Reshaping a minibinder for a cyclic nucleotide-binding domain

The target is a cyclic nucleotide-binding domain-containing protein from Alphaproteobacteria, possibly just one domain of it.

Target sequence: MGESMFVDDLFKTSRIHVKKGSLIEPVDQCYFVISGKVKGKYGTKRVSNFTASGGEFFGICGVLIPDQQLTSAIAVDDCELTAFSYEDISGLLNGVDKNMSALLRSIILQGIP

Starting binder: SKEEREYIERVEEVLKTMMEKVEEREEKEKDGNLSEEEKEEIKNKKFNIRFKKSLQVIHAYKQYKRALAEAARN

The target's site combines helical residues, including Phe6, Leu10, Leu104, Ile107 and Ile108, with strand residues such as Thr51, Glu56 and Phe57. It is largely hydrophobic, with acidic groups at Glu3, Asp9 and Glu56. The 74-residue binder meets it mainly through its second helix.

All structures and outcomes here come from computational prediction, not from an assay. Each mutant is compared with the template, the best design so far, and changes are always in the binder.

The first mutant combines I58F and H59L. Ile58 rests against the target's Leu92, Leu93, Val96 and Leu104, while His59 contacts its Phe6 and Leu10 and hydrogen-bonds to its Asp9. The modelled complex seems far more loosely bound. No reliable pose emerges; a bulky ring may crowd the pocket, and leucine cannot supply the hydrogen bond.

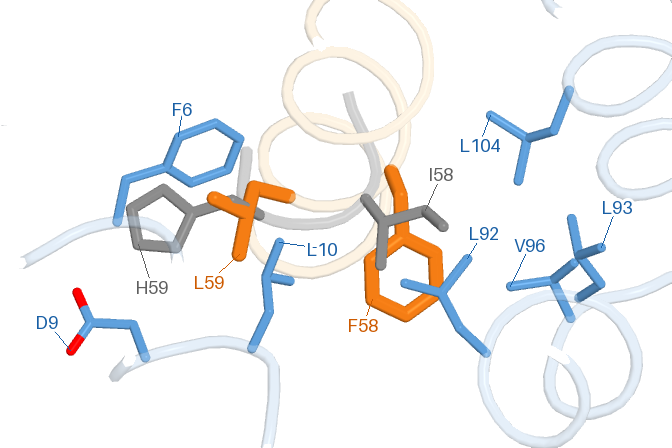
I58F and H59L, old side chains gray and new ones orange, with target residues including Asp9, Leu92 and Leu104 in blue. Here and below, any dashes link polar atoms that lie close in one sampled model; a bond that most other predictions lack is treated as absent in the text.

Next come V14L and Q63E. Val14 has no steady target contact, and Gln63 grazes the target's Asp9. The result is a predicted affinity gain, and this becomes the template. Leu14 stays off the interface, Glu63 puts like charge near Asp9, and the binder's Lys45 loses a hydrogen bond to the target's Thr51 backbone. These contacts do not explain the gain.

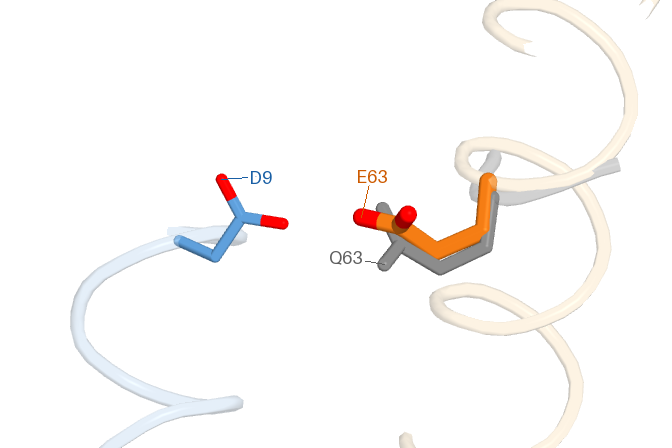
Q63E beside the target's Asp9.

K43S, S54A and L55A arrive together. Lys43 makes no lasting contact, Ser54 touches the target's Leu104 and Ile108, and Leu55 sits against its Leu10, Phe11 and Phe57. The interface is predicted to bind far worse. Ala54 keeps only Ile108, and Ala55 merely brushes the target, probably leaving a hydrophobic hollow underfilled.

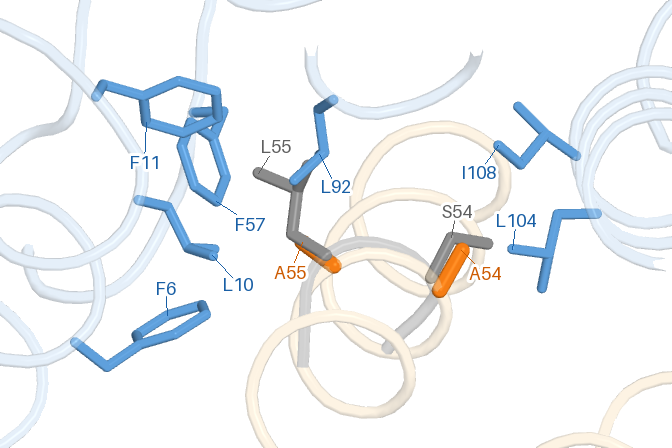
L55A and S54A with the target's Leu10, Phe11, Phe57, Leu104 and Ile108.

S54D, Q56R and H59F alter Ser54, next to the target's Leu104 and Ile108; Gln56, on its Phe6; and His59, the partner of its Asp9. Against the template, the predicted hold is far looser. The binder cannot be placed with confidence. Burying aspartate among aliphatic side chains and losing the histidine's hydrogen bond are both plausible costs.

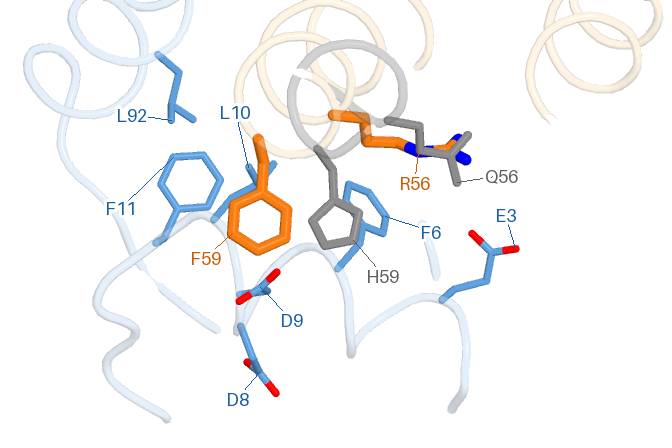
H59F and Q56R laid onto the template's pose, near the target's Phe6, Asp9 and Leu10.

S54A alone removes the hydroxyl beside the target's Leu104 and Ile108. This binder is predicted to underperform the template. Alanine keeps both contacts, so the reason is unclear. The drop is smaller than in the triple mutant containing it, suggesting that L55A or K43S added damage there.

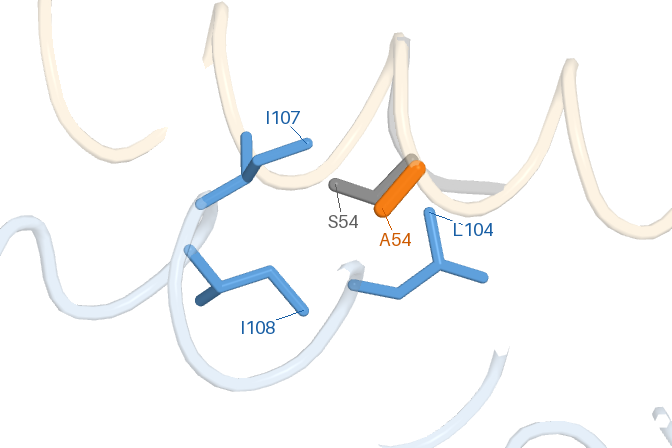
S54A with the target's Leu104, Ile107 and Ile108.

K43Y replaces a lysine with no steady target partner. Once it is introduced, the binder is predicted to be neither tighter nor weaker, and the template stays. Tyrosine reaches the target's Gly111 and Pro113, but contact with this chain end apparently adds little.

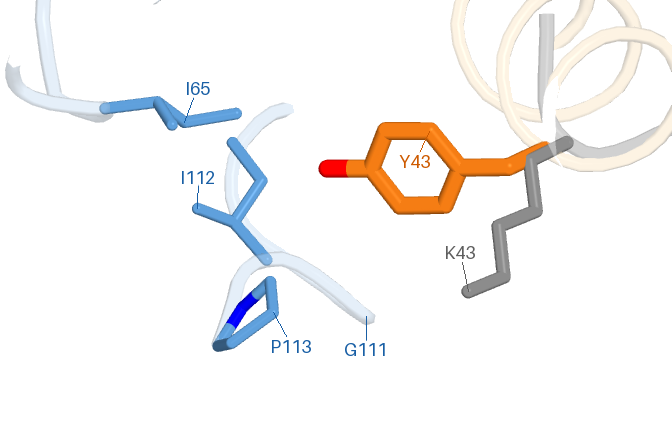
K43Y near the target's Gly111, Ile112 and Pro113.

Another mutant carries F51E, K52R and L55S. Phe51 nestles among the target's Phe57, Ile60, Ile89 and Ile108. Lys52 forms a salt bridge with its Glu3 and a hydrogen bond to its Gly55 backbone, and Leu55 covers its Leu10, Phe11 and Phe57. The modelled complex seems more loosely bound. The binder adopts a different pose, with Arg52 against the target's Ser106 and Leu109, Glu51 grazing Leu109, and Ser55 free. Making two hydrophobic anchors polar probably undermines the original fit.

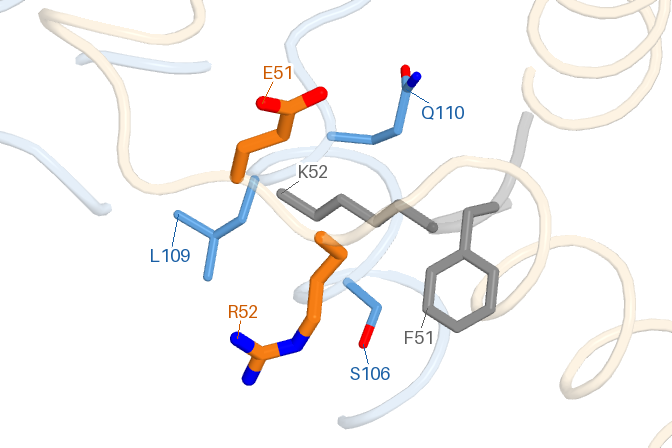
K52R and F51E near the target's Ser106, Leu109 and Gln110, with the template laid onto the mutant's pose.

F51I and R66D change that same Phe51, by the target's Phe57 and Ile60, and Arg66, which pairs with its Asp9. A large affinity loss is predicted. There is no dependable pose. Isoleucine may not fill the ring's space, and aspartate turns an attraction into a likely repulsion.

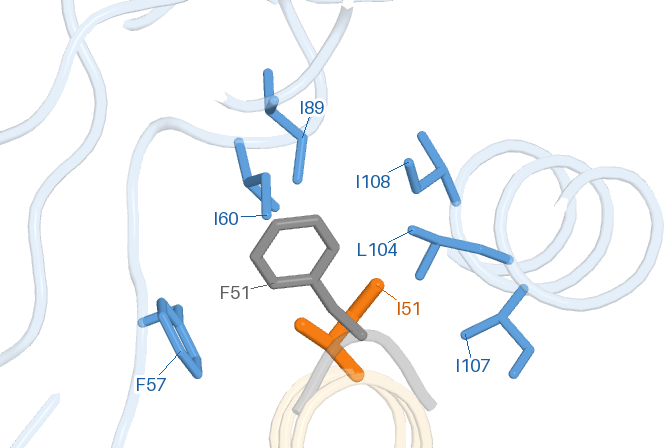
F51I among the target's Phe57, Ile60, Ile89 and Ile108.

E63R reverses the charge of Glu63, near the target's Asp9. The interface is predicted to bind far worse. Arginine forms no steady contact, let alone the salt bridge one might expect, and the binder's Arg50 leaves the target's Gln110. Simple charge pairing does not explain this position.

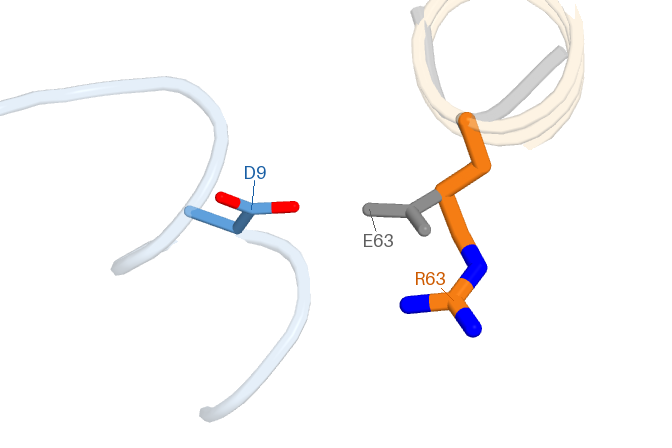
E63R with the target's Asp9.

N48H is paired with L55R. Asn48 lies against the target's Glu56 and hydrogen-bonds to its Phe57 backbone, while Leu55 meets its Leu10, Phe11 and Phe57. The mutant's predicted hold is far looser than the template's. Its placement is uncertain. Histidine may miss the backbone bond, and arginine brings charge into a greasy patch.

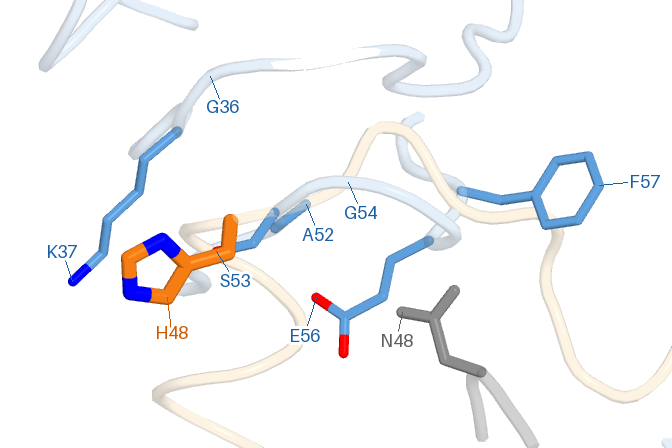
N48H laid onto the template's pose, near the target's Glu56 and Phe57.

K45M and R50Q remove two positive charges: Lys45 makes a salt bridge with the target's Glu56, and Arg50 lies along its Ile107 and Gln110. This binder is expected to fall short of the template. Met45 has no steady partner, Gln50 keeps only Ile107, and nearby hydrophobic contacts shuffle. The lost salt bridge is a likely contributor.

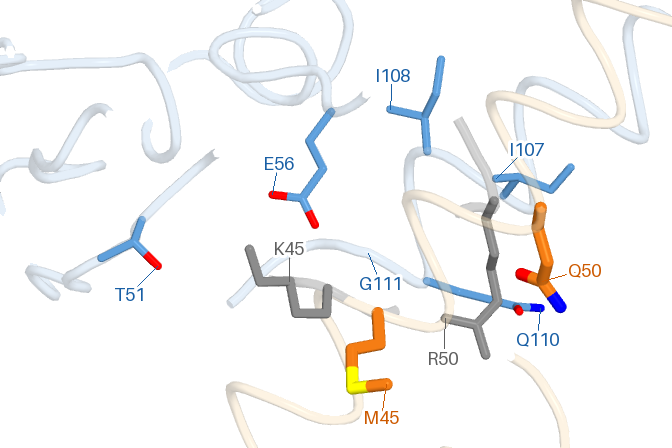
R50Q and K45M with the target's Glu56, Ile107 and Gln110.

G32P changes a loop glycine that has no steady contact with the target. The binder becomes tighter in the prediction, and this is the new template. Proline also stays clear of the target, and the binder's Ser54 loses its contact with the target's Leu104. A stiffer loop may steady the helices, though the contacts cannot show that.

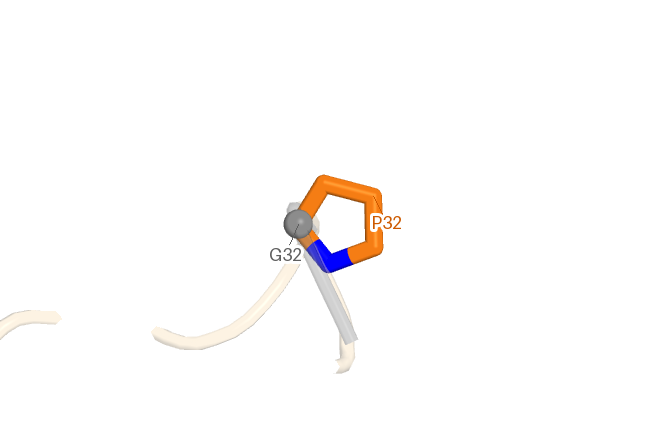
G32P, with no target residue close enough to be drawn.

Y61D replaces the tyrosine resting on the target's Val96. The modelled complex seems about as tightly bound, so the change is set aside. Aspartate still touches Val96, suggesting that the aromatic ring is dispensable.

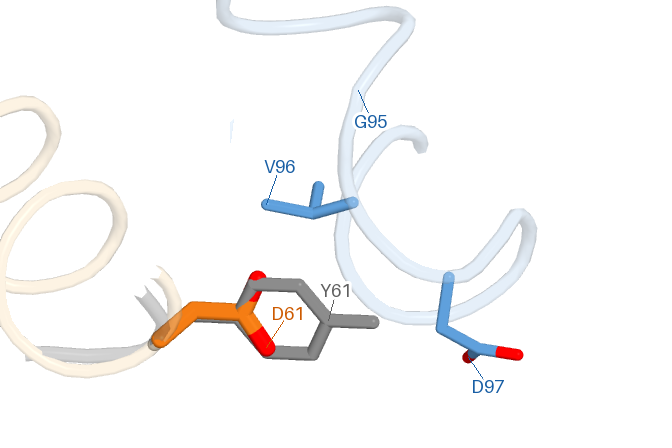
Y61D beside the target's Gly95, Val96 and Asp97.

M19E, K43S and F47I follow. Met19 has no steady contact, Lys43 now brushes the target's Pro113, and Phe47 spreads across its Ile60, Cys61, Leu64, Ile108, Gly111 and Ile112. Predicted affinity falls. Glu19 and Ser43 make little or no contact, while Ile47 gives up Leu64 and Ile108, so the smaller side chain is the likeliest cause.

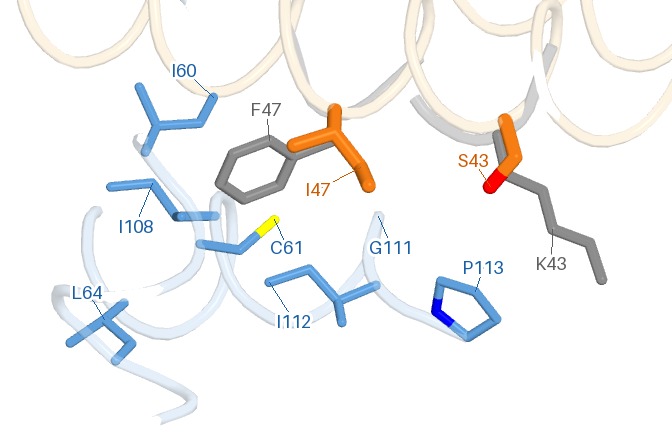
F47I and K43S with the target's Ile60, Cys61, Leu64, Ile108 and Pro113.

N48Y, Q56N and H59G change the residues hydrogen-bonded to the target's Phe57 backbone, resting on its Phe6, and bonded to its Asp9, respectively. The interface is predicted to bind far worse. No trustworthy pose is found. Both hydrogen bonds are probably lost, and glycine may weaken the helix.

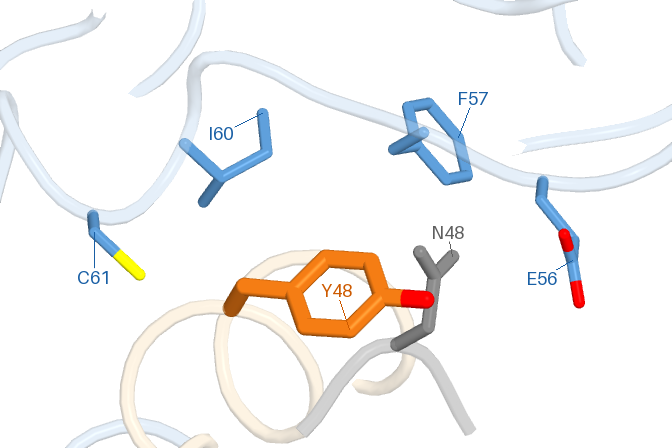
N48Y laid onto the template's pose, near the target's Glu56, Phe57, Ile60 and Cys61.

R50L and Y61E replace Arg50, along the target's Ile107 and Gln110, and Tyr61, on its Val96. The predicted hold is looser than the template's. Glu61 keeps Val96 and adds a hydrogen bond to the target's Asp97 backbone, but Leu50 retains only Ile107. As with glutamine at 50, losing arginine's reach may matter.

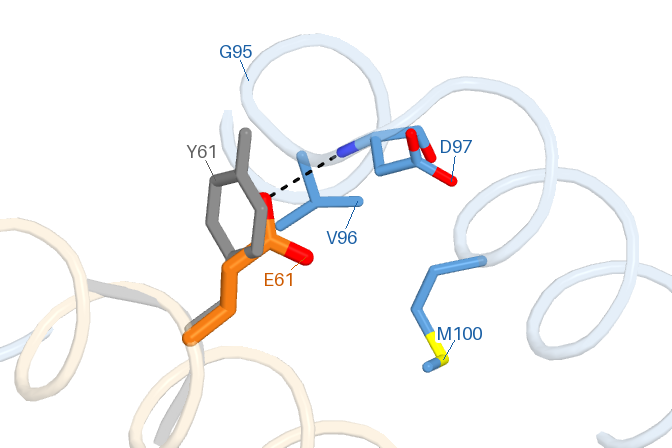
Y61E with the target's Gly95, Val96, Asp97 and Met100.

Y61N and E63A alter the tyrosine on the target's Val96 and the glutamate near its Asp9. This binder is predicted to trail the template badly. Neither new residue holds a contact, and hydrophobic packing shifts elsewhere. Since position 61 tolerated aspartate and arginine at 63 also did poorly, suspicion falls on losing Glu63, though the mechanism is obscure.

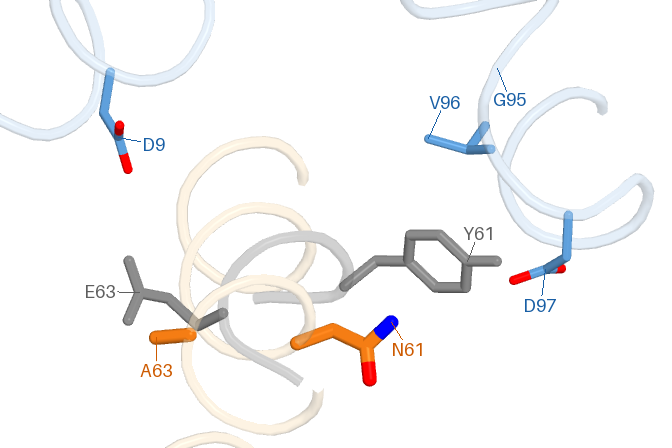
Y61N and E63A with the target's Asp9, Gly95, Val96 and Asp97.

Y7F, L15E and Y61D are then combined. Tyr7 grazes the target's Met100, Leu15 skims its Leu103 and Ile107, and Tyr61 sits on its Val96. The binder becomes tighter in the prediction, and all three are kept. None makes a steady contact, but the second helix resettles: Asn44 hydrogen-bonds to the target's Thr51 backbone, Phe47 gains its Ile107 and Phe51 its Leu104, while other contacts lapse. Similar shifts accompanied Y61N with E63A, so they hardly explain the gain. Y61D alone was neutral, which points to the first-helix changes or the combination.

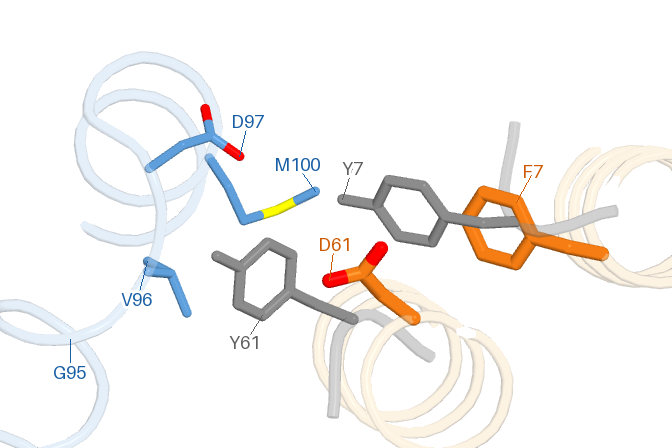
Y61D and Y7F with the target's Gly95, Val96, Asp97 and Met100.

That mutant is the best overall, carrying Y7F, V14L, L15E, G32P, Y61D and Q63E. Its interface is confidently modelled, and it is predicted to bind far better than the start.

Final binder: SKEEREFIERVEELEKTMMEKVEEREEKEKDPNLSEEEKEEIKNKKFNIRFKKSLQVIHADKEYKRALAEAARN

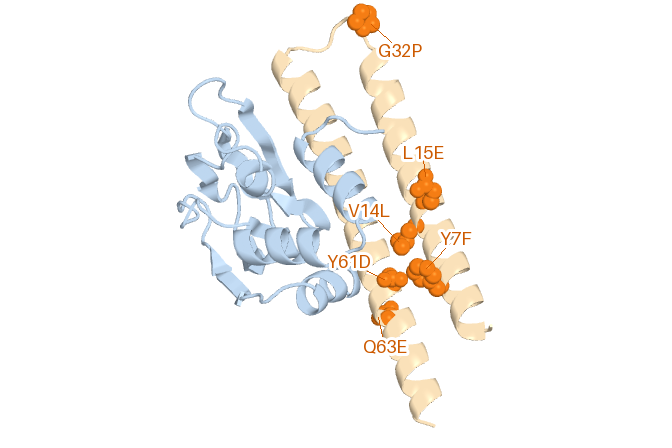
The final complex, target pale blue and binder pale orange, with side chains that differ from the start as orange spheres.

For this target, the predictions favor a helix with large hydrophobic anchors: phenylalanines at binder positions 47 and 51 against the target's Ile60 and its neighbors, Leu55 over its Leu10, Phe11 and Phe57, and Ile58 against its Leu92 and Leu104. Around these, they favor hydrogen bonds from the binder's Asn48 and His59 to the target's Phe57 backbone and Asp9, lysines at 45 and 52 for its Glu56 and Glu3, and arginine at 50. Most of this evidence comes from combined changes, while single changes support the binder's Ser54, Glu63 and Pro32.

The predictions argue against shrinking or charging the anchors, discarding those hydrogen bonds, or assuming that the target's Asp9 calls for a positive charge at binder position 63. Positions 43 and 61 tolerate some substitution, and every predicted gain came from changes at the edge of the interface or away from it, with the anchors left intact.